Side-chain replacements in a minibinder against a Paenibacillus DUF2653 protein

The site on this target, a DUF2653 domain-containing protein from Paenibacillus, posed a mixed chemical problem. It presented the edge of a β-strand, with backbone groups available for hydrogen bonding, among nonpolar side chains and charges of both signs. A binder would displace water from all of these and had to offer something in return. All structures and outcomes described here were computed, and none was measured.

Target sequence: MRLSEQEIINAICMHLAERKQLQPTQIEVEMMWDEDYGFSAEVHSEGRSYIIIASTIKEAIARYMLTQHNVEVISEQIHLQLNEEIVADIIYN

Starting binder, 89 residues: NNVLDEILRFEVFEEDDDGTIEMILEFKESGQTVIIYVTEEGDHLIGTVYFPNGSELGFDMPKEDLKKSEKFFAFMIKVIKKRIAAMNQ

The two are predicted to dock like this:
């Protein structure tokens, strides 16, 4: 199964909104990739911005998979990839 | 490539009342200084970078991931440096 960049962004918005007690529509996310560091995201919320790392991105994806698809996944099954856009491959077989 | 080679001055201070750490970094290329505050919130470290123009950039990461992240510090220095350069254009 593969999540698009927009689906990953949605997962992050839902995750952080729940954690921060906001609505998902109050959160904007830009996915990032760096050659030396790897994957991260910049989050814009409440007039501020901050960076989250890949482990937080995968935590959001895992929660999204449970709530939207009723599938339990762990971070080791979630692989961020840089293609034409940033995607997440879920591997559980 | 040692990111500390880009730093002219690096000072660290601990605030007394909640364990907040203040860092002051002065960059060799621009001569400009940022102030970084780091505090704990549950299992996460919350940081805020204050730029000379008054803008801010934060970070939010699990505490256990910071122990492994010499690369994260290098990445943050790169991001901060890019923001300083953009401010000057």
């Amino acid at each position: 199964m593969r999540l698009s960049e927009q689906e990953i962004i949605n997962a992050i918005c839902m995750h952080l909104a729940e954690r921060k007690q906001l609505q998902p529509t109050q959160i904007e996310v830009e996915m990032m990739w760096d050659e030396d560091y790897g994957f991260s995201a910049e989050v814009h919320s409440e007039g501020r911005s901050y960076i989250i790392i890949a482990s937080t991105i995968k935590e959001a994806i895992a929660r999204y998979m449970l709530t939207q698809h009723n599938v339990e996944v762990i971070s080791e099954q979630i692989h961020l990839q840089l293609n034409e856009e940033i995607v997440a491959d879920i591997i559980y077989n | 490539n040692n990111v500390l080679d880009e730093i002219l001055r690096f000072e660290v201070f601990e605030e007394d009342d909640d364990g907040t750490i203040e860092m002051i970094l002065e960059f060799k290329e621009s001569g400009q200084t940022v102030i970084i505050y780091v505090t704990e919130e549950g299992d996460h470290l919350i940081g805020t970078v204050y730029f000379p123009n008054g803008s801010e950039l934060g970070f939010d990461m699990p505490k256990e991931d910071l122990k492994k992240s010499e690369k994260f510090f290098a990445f943050m220095i790169k991001v901060i440096k890019k923001r300083i350069a953009a401010m000057n254009q």

In the starting model, the binder's fifth strand paired with target Ser49 and Ile51, and the binder's helix lay alongside, reaching the target loop from Asp34 to Tyr37. Each design was made from the best one so far, called the parent, and compared with it.

Design 1. Binder Asp65→Glu and Met76→Lys were made together, and the predicted outcome was a large loss of affinity. In the parent, loop residue Asp65 touched target Ile53 and hydrogen-bonded to Ser55, while Met76, on the helix, rested against target Ile51. The new design could not be placed reliably on the target. A lysine charge beside an isoleucine was a plausible cause, since burying charge without a partner is costly, but this design did not separate the two replacements.

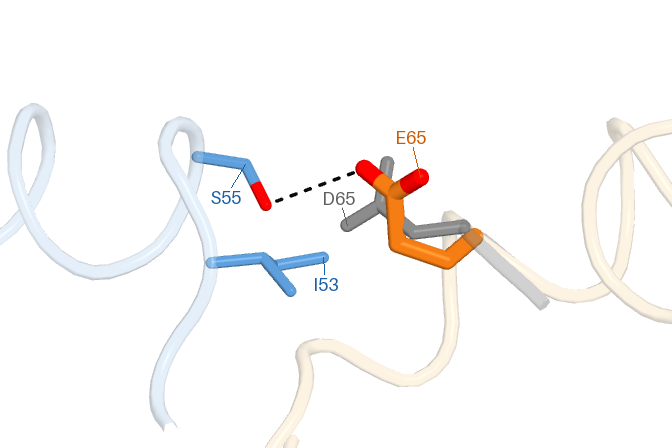
Binder Asp65→Glu near target Ile53 and Ser55, with the old side chain gray, the new one orange and target residues blue. Here and below, any dashes link polar atoms that lie close in one sampled model; the text counts only contacts that most of the models share.

Design 2. With binder Lys78→Arg, the modelled interface was about as favorable as the parent's. Lys78 reached from the helix to form salt bridges with target Asp34 and Asp36, and arginine kept only the one to Asp34. Either cation appeared to serve beside this acidic loop. The starting design remained the parent.

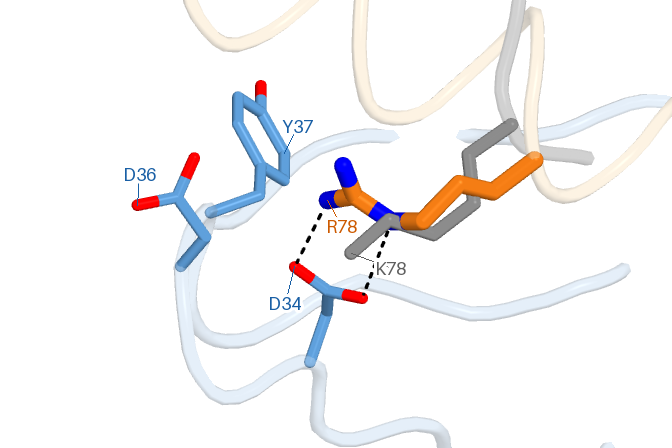
Binder Lys78→Arg with target Asp34, Asp36 and Tyr37.

Design 3. This design combined binder Glu41→Leu and Glu56→Val; relative to the parent, predicted binding deteriorated. Position 41, on the third strand, had no persistent target contact in either form, and position 56, on the fifth, only grazed target Ser49. Elsewhere, binder Leu57 gained contact with target Tyr50 and binder Arg83 a hydrogen bond to target Ser49, but binder Asp65 lost its hold on target Ile53 and Ser55. The binder may have shifted slightly, though neither replacement could be singled out. The pair was dropped.

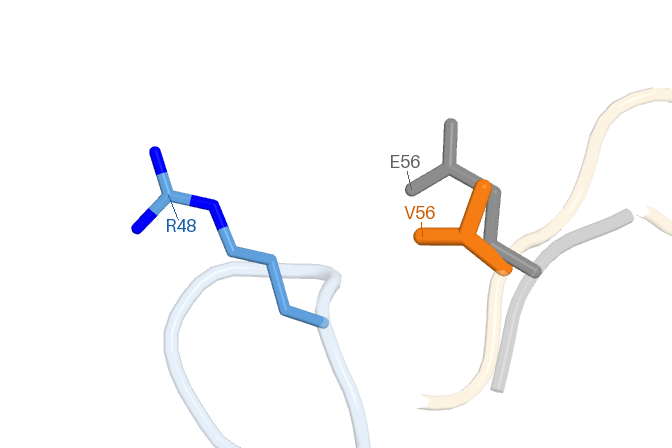
Binder Glu56→Val beside target Arg48.

Design 4. Owing to binder Asp60→Val and Met61→Leu, both on the fifth strand, the complex was predicted to weaken. Asp60 had formed a salt bridge with target Arg19, leaned on Tyr50 and hydrogen-bonded through its backbone to Ile51. Valine retained only the backbone bond. Leu61 also gave up methionine's contact with target Ile53, perhaps because a branched side chain reaches less far. Either loss could have contributed, and the parent was kept.

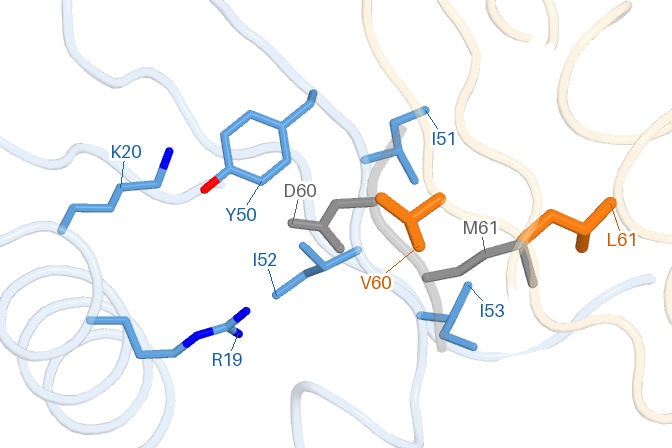
Binder Asp60→Val and Met61→Leu with target Arg19, Lys20 and Tyr50 through Ile53.

Design 5. For binder Phe59→Tyr, the prediction was a loss of affinity. This fifth-strand phenylalanine had only brushed target Tyr50 and Ile51. Tyrosine made fuller contact with Ile51, and binder Glu41 gained a salt bridge to target Lys20, but binder Met76 lost contact with Ile51. The added hydroxyl may have disturbed the nonpolar packing between the binder's strand and helix. Despite the new contacts, the replacement was not kept.

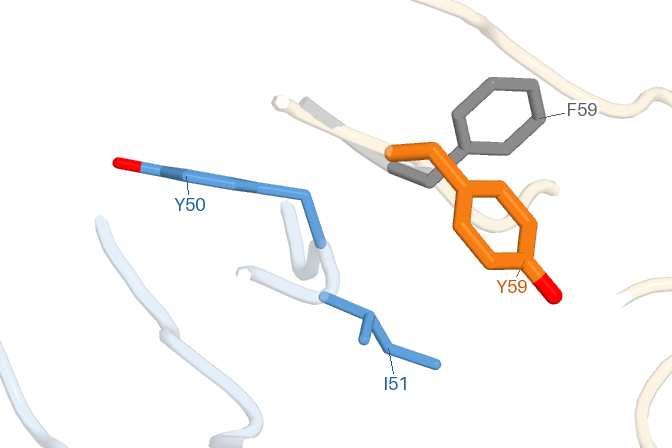
Binder Phe59→Tyr with target Tyr50 and Ile51.

Design 6. With binder Leu57→Ile and Gly58→Asp, the predicted interface was much worse than the parent's. Both lay on the pairing strand, where Leu57 covered target Ile51 and Gly58 made backbone hydrogen bonds to target Ser49 and Ile51. No dependable bound arrangement emerged. Aspartate favors β-strands poorly and would bring charge close to the paired backbones, while isoleucine moves the branch point nearer the main chain. Their separate effects were unresolved, and both were discarded.

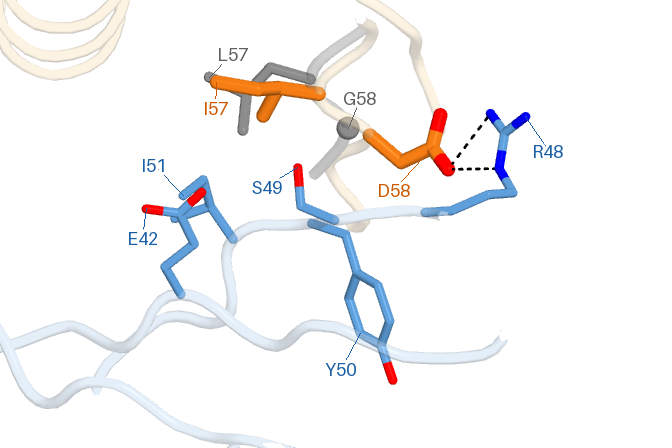
Binder Leu57→Ile and Gly58→Asp with target Glu42 and Arg48 through Ile51.

Design 7. Binder Pro62→Val was tried alone, and computed binding deteriorated sharply. Proline had sat at the end of the fifth strand against target Ile53; with valine, the binder's placement became uncertain. Because valine is also small and nonpolar, the result suggested that the ring's shape or its restraint on the backbone mattered more than hydrophobicity. Proline stayed.

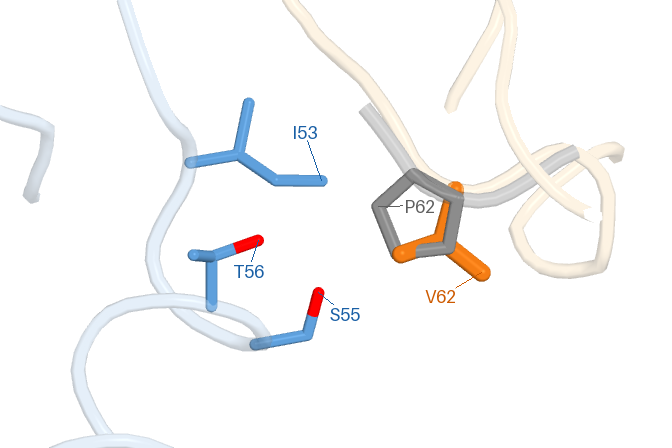
Binder Pro62→Val, laid onto the parent's pose, with target Ile53, Ser55 and Thr56.

Design 8. Owing to binder Phe75→Arg, the modelled complex weakened greatly. The phenylalanine had extended from the helix onto target Asp34 and Tyr37. Although arginine might in principle have paired with Asp34, no convincing complex was obtained. The position seemed to need a broad nonpolar face more than a charge complementary to the nearby acid, and the parent was unchanged.

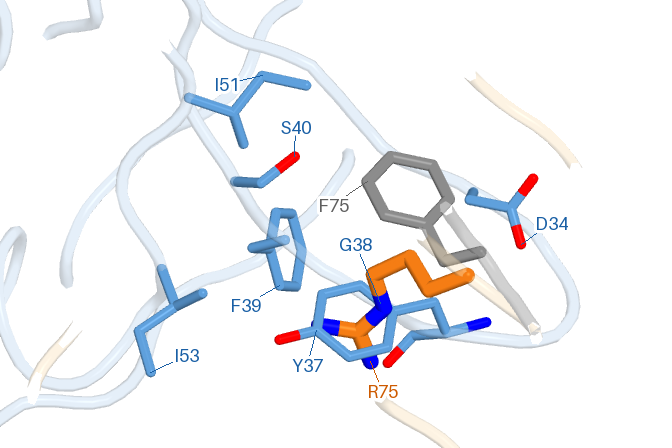
Binder Phe75→Arg, laid onto the parent's pose, with target Asp34, Tyr37, Phe39, Ser40, Ile51 and Ile53.

Design 9. For binder His44→Tyr, the predicted outcome was a gain of affinity. On the fourth strand, histidine had both lain against and hydrogen-bonded to target Arg19. Tyrosine kept the packing but instead hydrogen-bonded to target Glu59, another helical residue. Its greater length probably let the hydroxyl reach the carboxylate while the ring stayed against the arginine. This design became the parent.

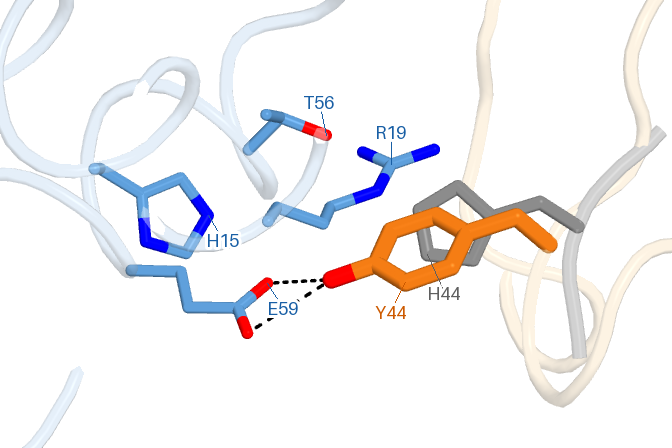
Binder His44→Tyr with target His15, Arg19, Thr56 and Glu59.

Design 10. With binder Leu57→Asp and Phe59→Ile, the computed interface was far poorer than that of the new parent. Leu57 had lain across target Ser49 and Ile51, whereas Phe59 touched the target only lightly. The design had no well-defined binding position. A carboxylate would be a poor cover for Ile51, and losing the aromatic ring could also have loosened the binder's own packing. Neither replacement was carried forward.

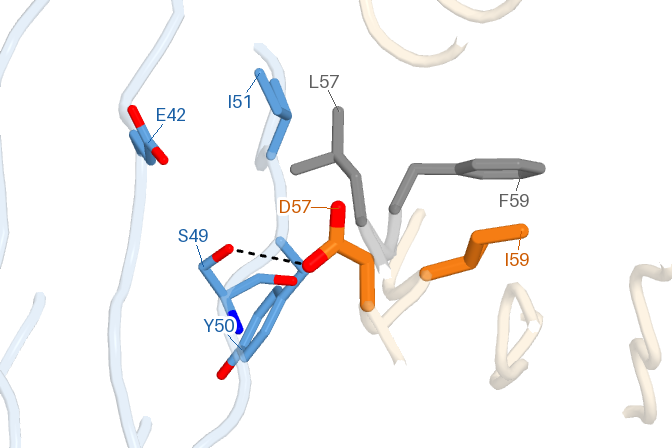
Binder Leu57→Asp and Phe59→Ile with target Glu42, Ser49, Tyr50 and Ile51.

Design 11. Binder Tyr44→Glu was paired with Leu57→Glu; against the parent, predicted binding fell steeply. The ring that bridged target Arg19 and Glu59 was removed, as was the leucine over target Ser49 and Ile51, and again no reliable complex formed. Glu44 might have attracted Arg19 but repelled the target's Glu59, and Glu57 put charge beside a nonpolar surface. All three designs that altered Leu57 fared very poorly, though each carried a second replacement. The parent stood.

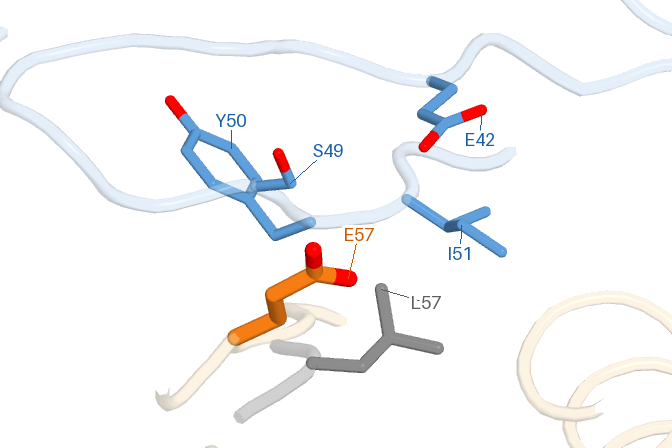
Binder Leu57→Glu with target Glu42, Ser49, Tyr50 and Ile51.

Design 12. After binder Thr20→Ile, the complex was predicted to hold about as well as before. Neither side chain, on the second strand, made lasting contact with the target. Exchanging one β-branched residue for another away from the interface appeared to matter little, and threonine was retained.

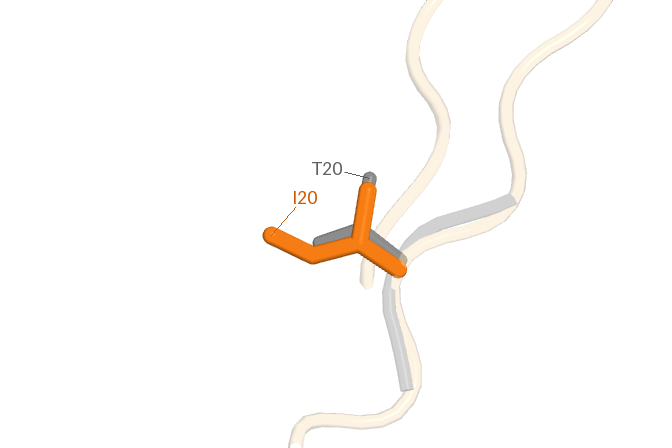
Binder Thr20→Ile, with no target residue close enough to be drawn.

Design 13. For binder Glu6→Leu and Thr39→Ile together, the prediction was a gain of affinity. Neither position, in a loop and the third strand respectively, steadily touched the target before or after. The differences appeared along the binder's helix: Phe72 gained contact with target Ile51 and Phe75 with target Met32, while Lys71 left target Tyr37. The more hydrophobic residues may have adjusted the binder's internal packing, but the contacts established neither a mechanism nor which replacement mattered. Both entered the new parent.

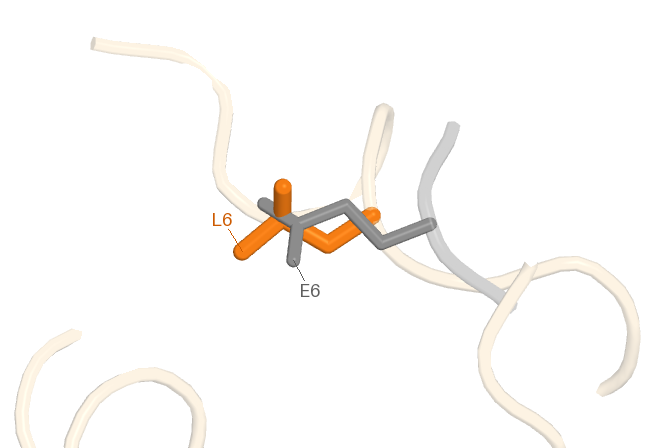
Binder Glu6→Leu, with no target residue close enough to be drawn.

Design 14. With binder Gly58→Ile and Ala74→Asp, the modelled interface was worse than the parent's. Ile58 preserved the backbone bonds of the pairing strand and added contact with target Arg48 and Tyr50; position 74, on the helix, stayed clear of the target. Binder Phe59 and Phe75 gained contact with target Ile51, and Phe75 with target Ser40. However, binder Asp60 lost target Tyr50, and both phenylalanine contacts acquired in design 13 disappeared. The pair was rejected.

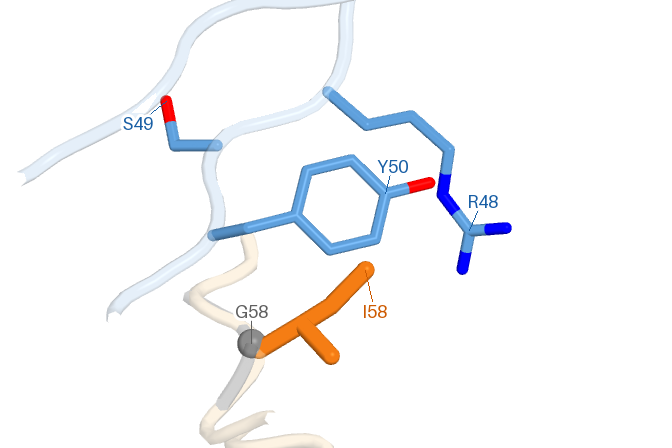
Binder Gly58→Ile with target Arg48, Ser49 and Tyr50.

Design 15. Binder Ala74→Asp was then made alone, and relative to the parent, predicted binding deteriorated. Neither residue had a steady target contact, so the contacts did not explain the result. Aspartate favors helices less than alanine does, and it may also have been repelled by the target's acidic loop. Alanine was kept.

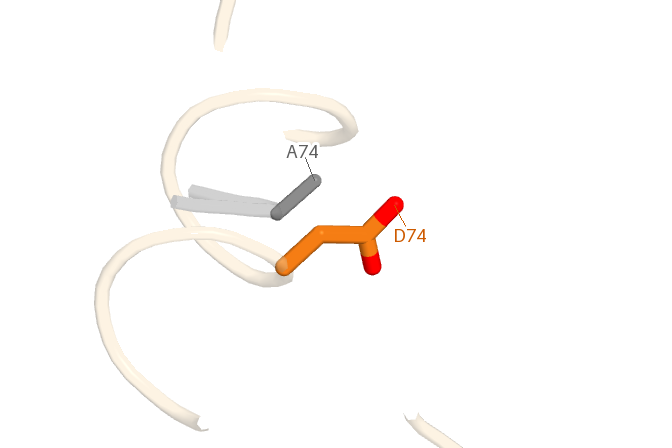
Binder Ala74→Asp, with no target residue close enough to be drawn.

Design 16. Following binder Asp65→Glu alone, the computed complex remained about as strong as before. Glutamate still touched target Ile53 but lost the hydrogen bond to Ser55, and binder Val79 lost contact with target Ile51. That hydrogen bond therefore seemed dispensable. The result also pointed to Met76→Lys as the likelier cause of the large loss in design 1, although the parents differed. Asp65 stayed.

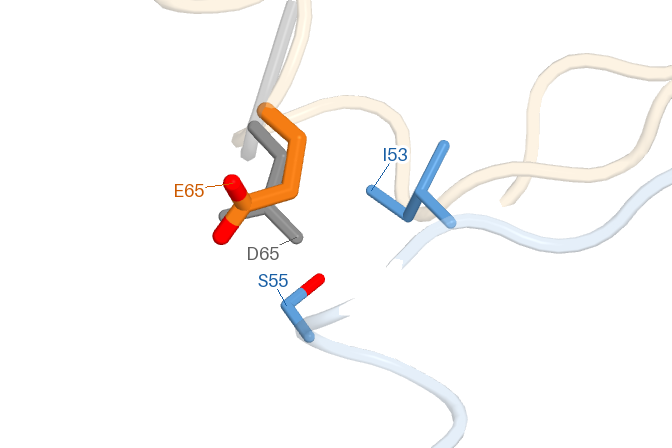
Binder Asp65→Glu with target Ile53 and Ser55.

Design 17. For binder Gly58→Ile alone, the predicted outcome was a loss of affinity. Isoleucine again kept the backbone bonds and touched target Arg48 and Tyr50. Binder Phe59, Lys71 and Phe75 gained contacts with target Ile51, Tyr37 and Ser40, respectively. Yet binder Asp60 lost target Tyr50 and a salt bridge to target Lys20, and binder Phe72 lost target Ile51. The added bulk probably displaced better-fitting neighbors. Each half of design 14 was thus unfavorable by itself, and glycine remained.

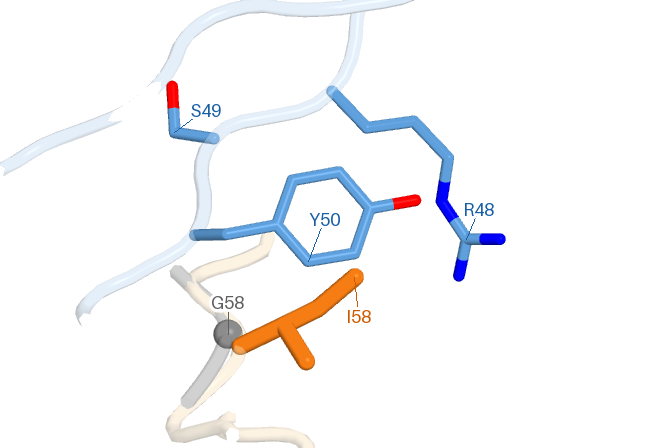
Binder Gly58→Ile with target Arg48, Ser49 and Tyr50.

Design 18. With binder Tyr44→His and Lys78→His, the predicted interface was poorer than the parent's. His44 recovered the hydrogen bond to target Arg19 at the expense of the one to target Glu59, undoing design 9. His78, probably mostly neutral, exchanged two salt bridges for a hydrogen bond to target Asp34 and contact with Tyr37. Binder Phe59, Ala74 and Phe75 picked up contacts, but Phe72 lost target Tyr37 and Ile51, and Phe75 lost target Met32. The reversion plausibly explained some of the decline, while the share due to His78 was unknown. Neither was kept.

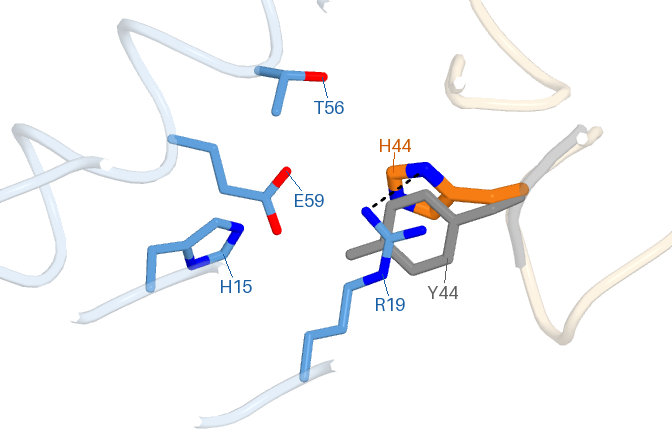
Binder Tyr44→His with target His15, Arg19, Thr56 and Glu59.

Design 13 was the best overall, carrying Glu6→Leu, Thr39→Ile and His44→Tyr. It was predicted to bind far better than the starting design, and its interface was modelled with confidence.

Final binder: NNVLDLILRFEVFEEDDDGTIEMILEFKESGQTVIIYVIEEGDYLIGTVYFPNGSELGFDMPKEDLKKSEKFFAFMIKVIKKRIAAMNQ

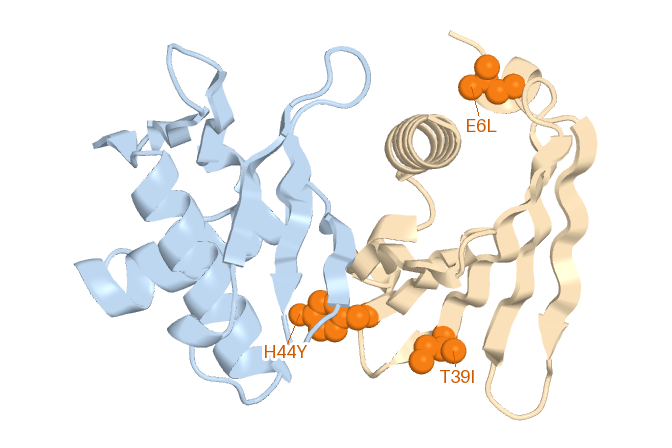
The final complex, with the target pale blue, the binder pale orange and side chains that differ from the start as orange spheres.

The predictions favored a binder that paired with the backbone of target Ser49 and Ile51 through positions 58 and 60, with glycine at 58. They favored nonpolar cover for target Ile51 and Ile53, supplied by binder Leu57, Met61, Pro62, Phe72, Met76 and Val79, and an aromatic ring at binder position 75 against target Met32, Asp34 and Tyr37. Around this center, the preferred binder residues were tyrosine at 44, between target Arg19 and Glu59, aspartate at 60, toward target Arg19 and Lys20, and lysine or arginine at 78, toward the acidic loop. Salt bridges from binder Glu56 to target Arg48 and binder Arg83 to target Glu42 completed the rim, and either acid served at binder position 65.

The predictions disfavored charge at binder position 75 and, on the evidence of paired replacements, at 57 and 76. They also disfavored bulk at 58, tyrosine at 59, valine in place of Pro62 and aspartate at 74. Extra contacts did not help when they came at the expense of existing ones, and positions away from the target could still shift predicted binding in either direction.